Q: The target is translation initiation factor 1A from a Candidatus Pacearchaeota archaeon: MKKPVKKKQYGHHRGERPREGDGPVRVKKPREGEFVGLIVQRYGGNRMEVQCNDGKVRNGRVPGRYRRKLWLRPGDFVIVVPWEDNDEKADVVFKYQKNQKNALKKAGLVNDEMVSGF

The starting design is a 66-residue minibinder: QLPPSKYPVTRRDVRRVKRIFREMGIPDSDDNVQDFIEWLYDAKGAGPANYSADQIREIIRANDEQ

Structure prediction before any mutation:
Amino acid sequence: MKKPVKKKQYGHHRGERPREGDGPVRVKKPREGEFVGLIVQRYGGNRMEVQCNDGKVRNGRVPGRYRRKLWLRPGDFVIVVPWEDNDEKADVVFKYQKNQKNALKKAGLVNDEMVSGF
Amino acid sequence: QLPPSKYPVTRRDVRRVKRIFREMGIPDSDDNVQDFIEWLYDAKGAGPANYSADQIREIIRANDEQ
């Protein structure tokens, strides 16, 4: 017998009204070939482990044009651009604000592994 | 008011780093400055009060790709 968890179904059932004025989703979306990622840990210097929403873990770097604008820490959500010649490496090109986690979930841009580590 | 942080970030630290960012042409929003200060703690083990302005500028320059 399958019985939905009252808390979970209750929340899904009653709290899912669309919001006027905000629209369905208001977060920057990755372009074709880009991914949303979670900074998991630092490797040192300008390198970091990024858990991406395509299921891959990539070695992220902040390219020079963004170094002074992107001060990244574990727990930050980002957009990464994989390198053409090595899909295991990526440039970090954008940092989401801390208050955008729920919007990222609603947009389907993060998976359970990325949000459960929060 | 400052965002919450696991580090002892003070308004004095924020003001000082904002001035340094501004002099270097770096965006000096409260969020960007706070991000840098927390990054500094993570990367170097100490906050901005432990560095001179020249040392902070050198840390920023060393973080560039040069």

Where do they meet?

A: At a basic patch around target Trp71. The binder's Phe36, Trp39, Ile60 and Asn63 lie against that ring, while its Ile26 and Pro27 meet target Arg68 and Lys69. Binder Asp35 forms a salt bridge with target Lys95, and binder Glu38 and Asp42 pair with target Arg73. All structures and outcomes here are computed predictions for the interface, not measurements.

Q: Does Glu38Arg improve predicted binding over the starting design?

A: No, predicted binding declines. Glu38, on binder helix 2, pairs with target Arg73, and the arginine variant has no reliable pose. Putting two positive charges together probably causes repulsion.

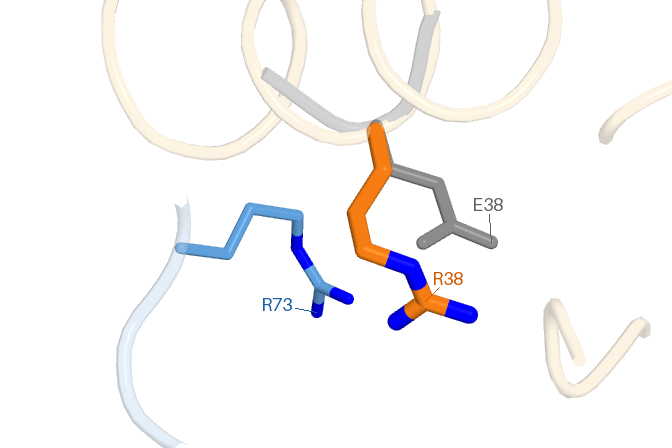
Glu38Arg laid onto the earlier pose near target Arg73, with the old side chain gray, the new one orange and target residues blue. In every panel, a dashed line is a polar contact in that particular model; some don't hold up in repeat predictions, and the text doesn't count them.

Q: Does Phe21Trp strengthen or weaken the modelled complex?

A: It weakens it. Phe21, on helix 1, only grazes target Trp71, and with tryptophan the binder cannot be placed confidently. The larger ring may not fit there.

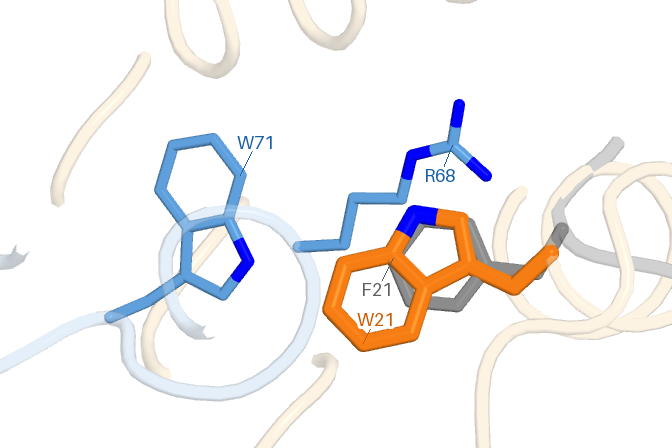
Phe21Trp with target Arg68 and Trp71.

Q: After Glu65Ile, how well is the binder expected to bind?

A: Probably less well than before. Glu65, on helix 3, has no lasting target contact, so the contacts don't explain why the variant's pose becomes uncertain. Losing negative charge may matter against so basic a site.

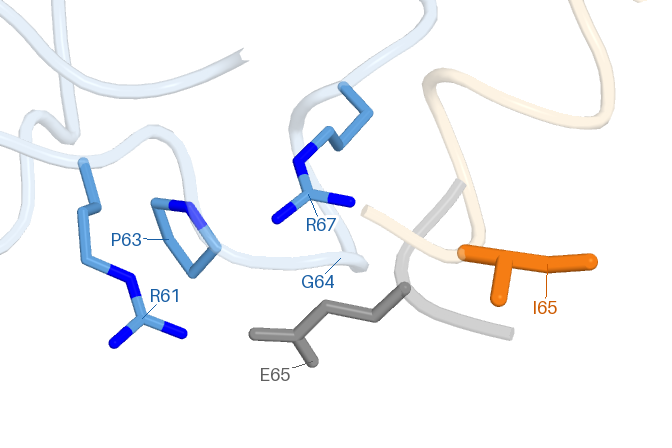
Glu65Ile laid onto the earlier pose, with target Arg61, Pro63, Gly64 and Arg67.

Q: Does Asn32Asp make the binder stickier in the predictions?

A: No, it comes out about equally sticky. Asn32, on helix 2, brushes target Arg68, Lys69 and Trp71. The variant sits differently, with its aspartate just reaching target Arg42 and Pro74, so neither residue engages firmly. The starting sequence remains the working design.

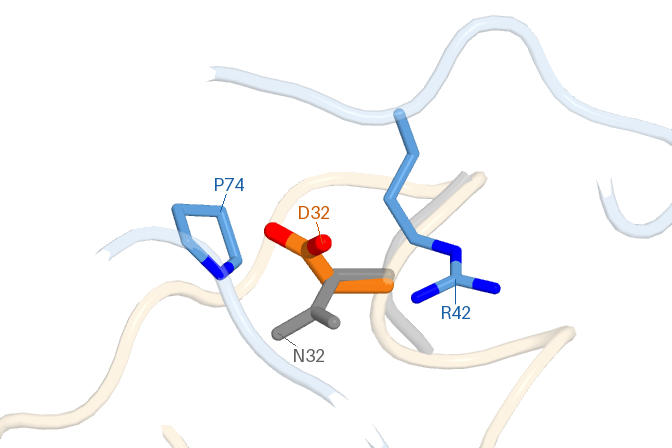
Asn32Asp with target Arg42 and Pro74, the old binder laid onto the new pose.

Q: Does Glu38Trp help or hurt?

A: It helps predicted binding, and joins the working design. Tryptophan gives up the salt bridge but still rests against target Arg73, plausibly because a broad aromatic ring suits arginine's flat, charged end. Elsewhere, binder Asn32 gains a hydrogen bond to target Trp71, binder Asp35 settles against the same residue, and binder Gln66 meets target Gly45.

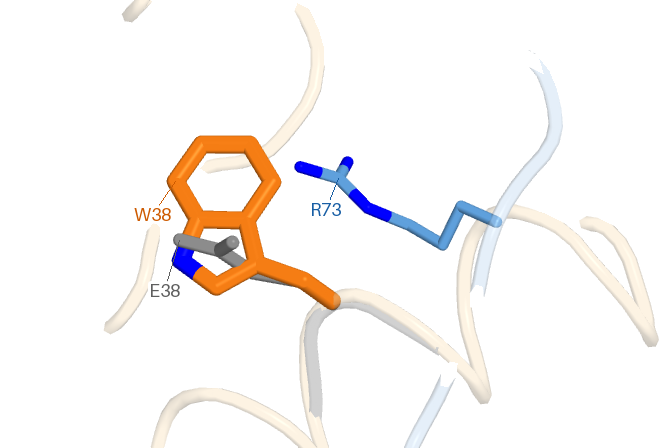
Glu38Trp with target Arg73, the old binder laid onto the new pose.

Q: Would the Ala43Leu variant be preferred over the working design?

A: Yes, it is predicted to bind better, and is kept. Alanine, on helix 2, hardly reaches target Arg42, whereas leucine lies against it. The longer nonpolar side chain probably covers part of the arginine's hydrocarbon stem.

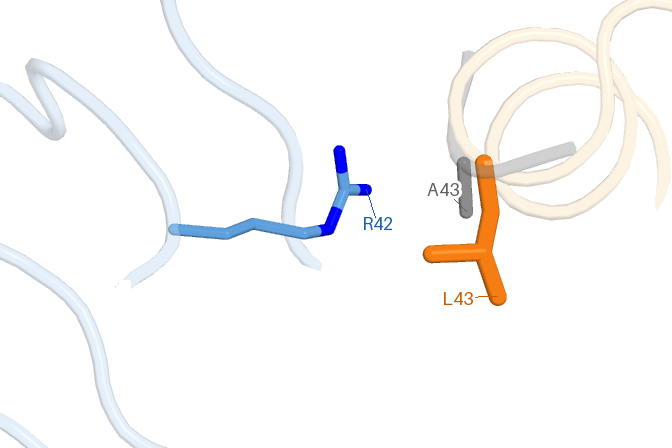
Ala43Leu with target Arg42.

Q: Does Asp35Gln improve on the working design?

A: No, predicted binding declines sharply. Asp35, on helix 2, touches target Trp71 and forms the salt bridge with target Lys95. The glutamine variant has no dependable pose, which suggests that a neutral amide cannot stand in for that charge.

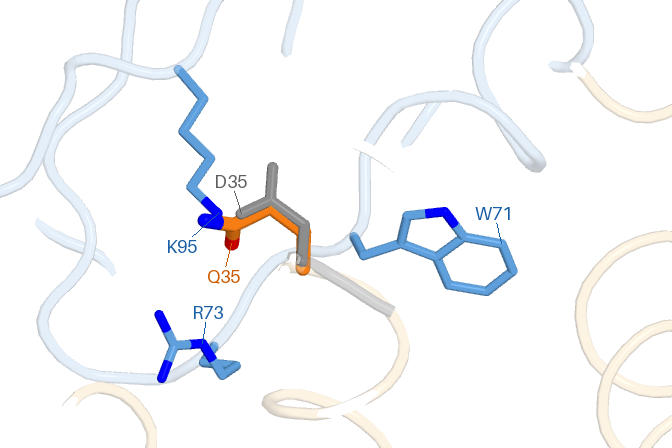
Asp35Gln laid onto the earlier pose, with target Trp71, Arg73 and Lys95.

Q: Does Asp28Met strengthen or weaken the modelled complex?

A: It strengthens it, and is carried forward. Neither residue at this loop position holds a target contact, so the effect appears indirect. The binder's N-terminal loop does gain contacts: its Leu2 and Pro3 meet target Pro74, and its Ser5 backbone hydrogen-bonds to target Arg73.

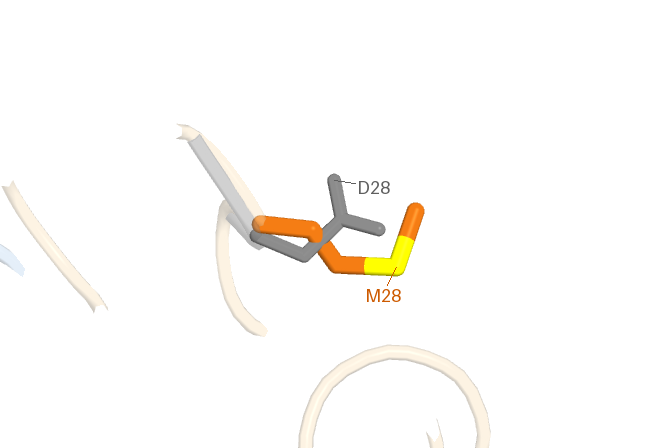
Asp28Met, the old binder laid onto the new pose, with no target residue close enough to draw.

Q: How well should the binder bind after Phe21Tyr?

A: Much less well, by prediction. Where phenylalanine skims target Trp71, tyrosine hydrogen-bonds to it and to the backbone of target Arg68. However, binder Pro4 and Ser5 lose their backbone bonds to target Arg73, and binder Pro27 leaves target Lys69. Accommodating the hydroxyl may shift the binder at a cost the new contacts cannot repay.

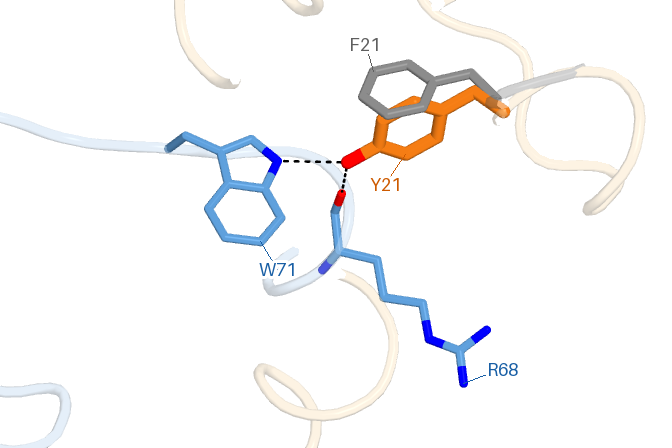
Phe21Tyr with target Arg68 and Trp71, the old binder laid onto the new pose.

Q: Is Asn63Phe expected to make the binder stickier?

A: No, far less sticky in the prediction. Asn63, on helix 3, bonds through its backbone to target Arg67. Phenylalanine instead presses against target Gly45, Asn46 and Trp71, while the binder's N-terminal loop loses contacts with target Arg73 and Pro74. The bulky ring may push the binder out of position.

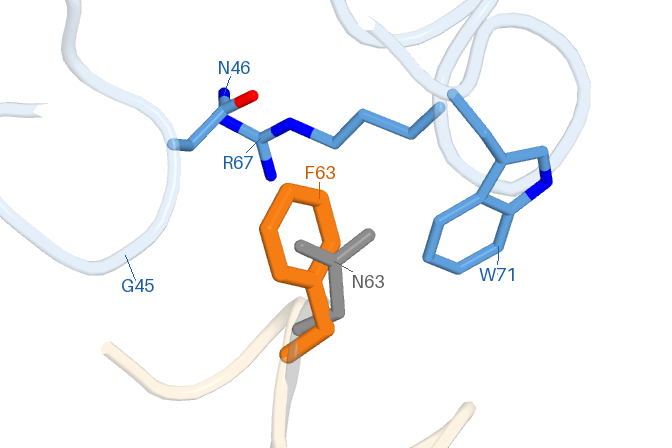
Asn63Phe with target Gly45, Asn46, Arg67 and Trp71.

Q: Does Trp38Glu/Leu43Asn help or hurt?

A: It hurts predicted binding badly. Glutamate restores the salt bridge to target Arg73, and asparagine lies against target Arg42, which leucine touches only lightly in the working design. Yet binder Leu2 and Pro3 come off target Pro74, and Leu2 also leaves target Phe118. Losing nonpolar surface is a plausible cause, though neither replacement can be blamed alone.

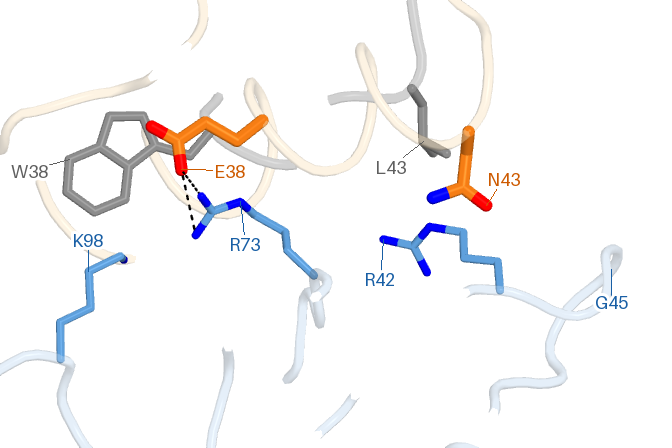
Trp38Glu/Leu43Asn with target Arg42, Gly45, Arg73 and Lys98.

Q: Would Gln34Gly/Ile60Val be preferred for engaging the target?

A: No, the working design is predicted to bind far better. Ile60, on helix 3, spans target Arg68 and Trp71, while valine reaches only Trp71. Binder Leu2 and Pro3 also lose contacts. Binder position 34 has no steady partner either way, but glycine could loosen helix 2. This variant alone cannot separate the two effects.

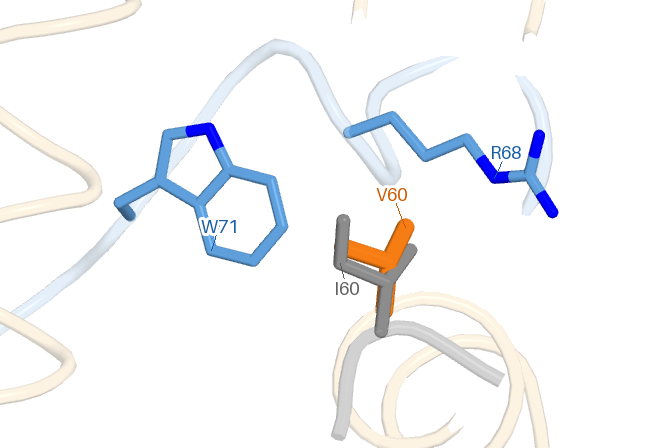
Ile60Val with target Arg68 and Trp71.

Q: Does Asn63Ile improve predicted binding?

A: No, predicted binding declines. Isoleucine nestles against target Arg67, Arg68 and Trp71, but the backbone hydrogen bond to Arg67 disappears, and binder Pro3, Pro4 and Pro27 each lose a contact. As with phenylalanine, extra nonpolar packing seems a poor exchange for the arrangement asparagine allows.

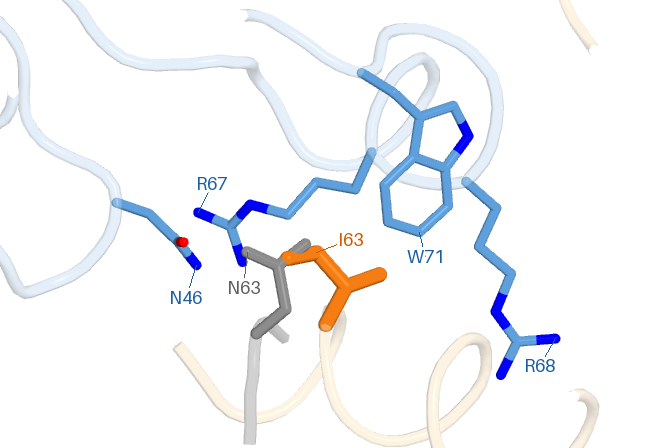
Asn63Ile with target Asn46, Arg67, Arg68 and Trp71.

Q: Does Ile60Val alone strengthen or weaken the modelled complex?

A: It weakens it. One carbon shorter, valine again keeps target Trp71 and loses target Arg68, and the binder's N-terminal loop sheds contacts. Isoleucine's reach appears useful. The decline is smaller than with Gln34Gly included, suggesting that the glycine carries its own cost.

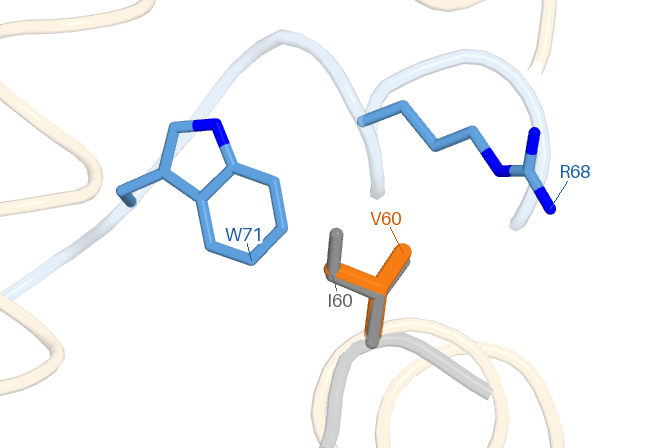
Ile60Val beside target Arg68 and Trp71.

Q: After Phe36Lys, how well is the binder expected to bind?

A: Probably far less well than before. Phe36, on helix 2, sits against target Trp71, and the lysine variant finds no convincing pose. It removes an aromatic partner and brings positive charge into a basic patch, and either could be responsible.

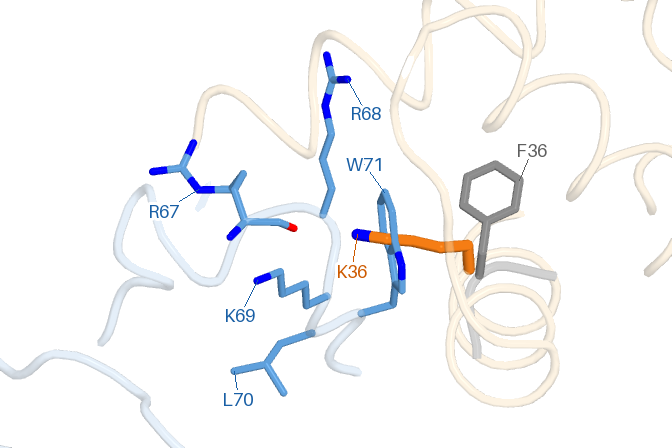
Phe36Lys laid onto the earlier pose, with target Arg67, Arg68, Lys69, Leu70 and Trp71.

Q: Does Asn32Glu/Lys44Tyr make the binder stickier in the predictions?

A: Yes, it comes out stickier, and both replacements enter the working design. Asn32 hydrogen-bonds to target Trp71 and the backbone of target Arg68; glutamate trades these for a salt bridge with target Lys69. Its extra length may allow a pairing that aspartate lacks, although the binder differs elsewhere too. Binder Pro27 gains a backbone bond to that lysine, and binder Met28 now leans on it. Position 44, on helix 2, makes no lasting contact before or after, but removing its positive charge could help. The credit belongs to the pair.

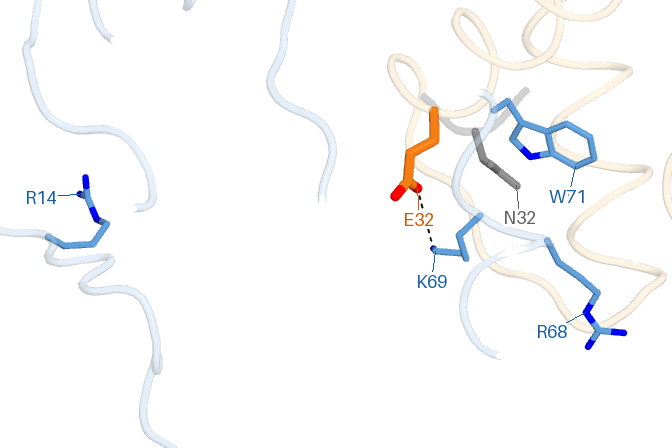
Asn32Glu with target Arg14, Arg68, Lys69 and Trp71.

Q: Does Ser5Arg/Leu43Glu help or hurt?

A: It hurts predicted binding. Arginine at loop position 5 keeps the backbone bond to target Arg73 but brings a like charge near it. Glutamate replaces leucine's packing with a salt bridge to target Arg42, while binder Asp42 loses its own bridge to that arginine. The two acids may compete for one partner, though either replacement could cause the decline.

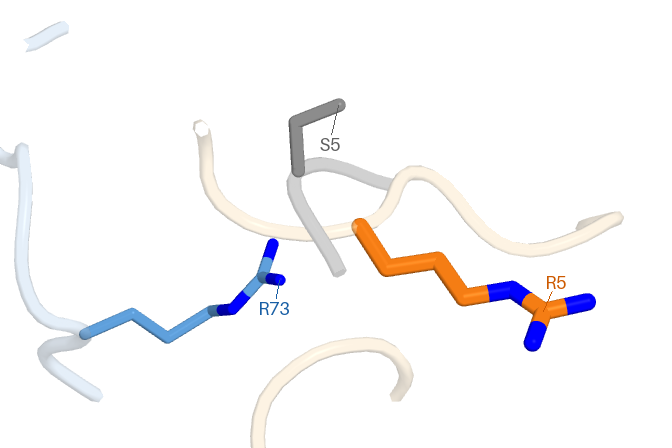
Ser5Arg with target Arg73.

Q: Would Trp39Gln be preferred over the working design?

A: No, the working design is predicted to bind much better. Trp39, on helix 2, lies against target Trp71, and with glutamine no trustworthy pose emerges. A smaller polar side chain probably cannot replace that broad aromatic contact.

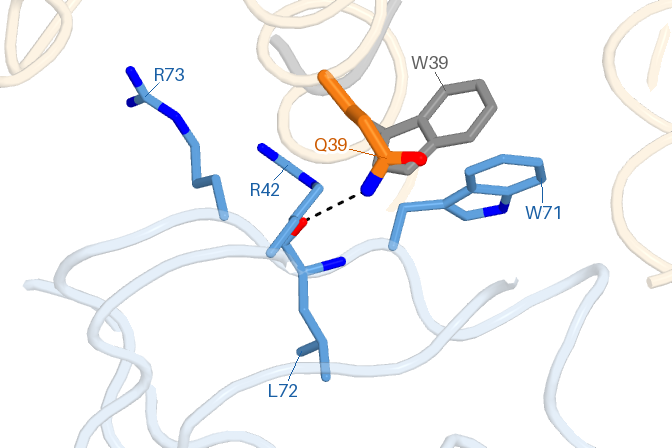
Trp39Gln with target Arg42, Trp71, Leu72 and Arg73.

Q: Which design is best overall?

A: The one carrying Asp28Met/Asn32Glu/Glu38Trp/Ala43Leu/Lys44Tyr, which has a confidently modelled interface and is predicted to bind far better than the start: QLPPSKYPVTRRDVRRVKRIFREMGIPMSDDEVQDFIWWLYDLYGAGPANYSADQIREIIRANDEQ

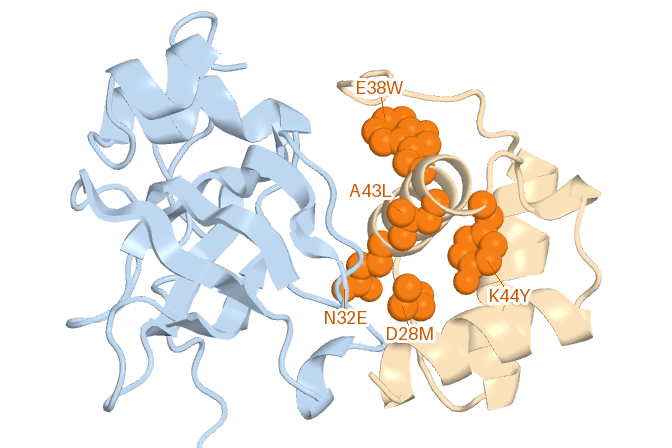
The final complex, with the target pale blue, the binder pale orange and side chains that differ from the start as orange spheres.

Q: What does this target want from a binder?

A: The predictions favor a nonpolar cluster around target Trp71, built from binder Phe36 and Trp39 with Phe21 and Ile60. Around it, they favor acids with specific partners: binder Asp35 for target Lys95, binder Asp42 for target Arg42 and Arg73, and binder Glu32, assessed only alongside Tyr44, for target Lys69.

Not every position facing an arginine calls for an acid. The predictions prefer aromatic Trp38 against target Arg73 and nonpolar Leu43 against target Arg42. They also favor methionine at binder position 28 and the small, polar asparagine at 63.

They disfavor positive charge at binder positions 36 and 38, neutralizing Asp35, enlarging Phe21, shrinking Trp39 or Ile60, and hydrophobic replacements at 63 or 65. Several variants with weaker predicted binding add local contacts while the binder's N-terminal loop loses its own with target Arg73 and Pro74, so a new contact is best judged by what happens across the whole interface.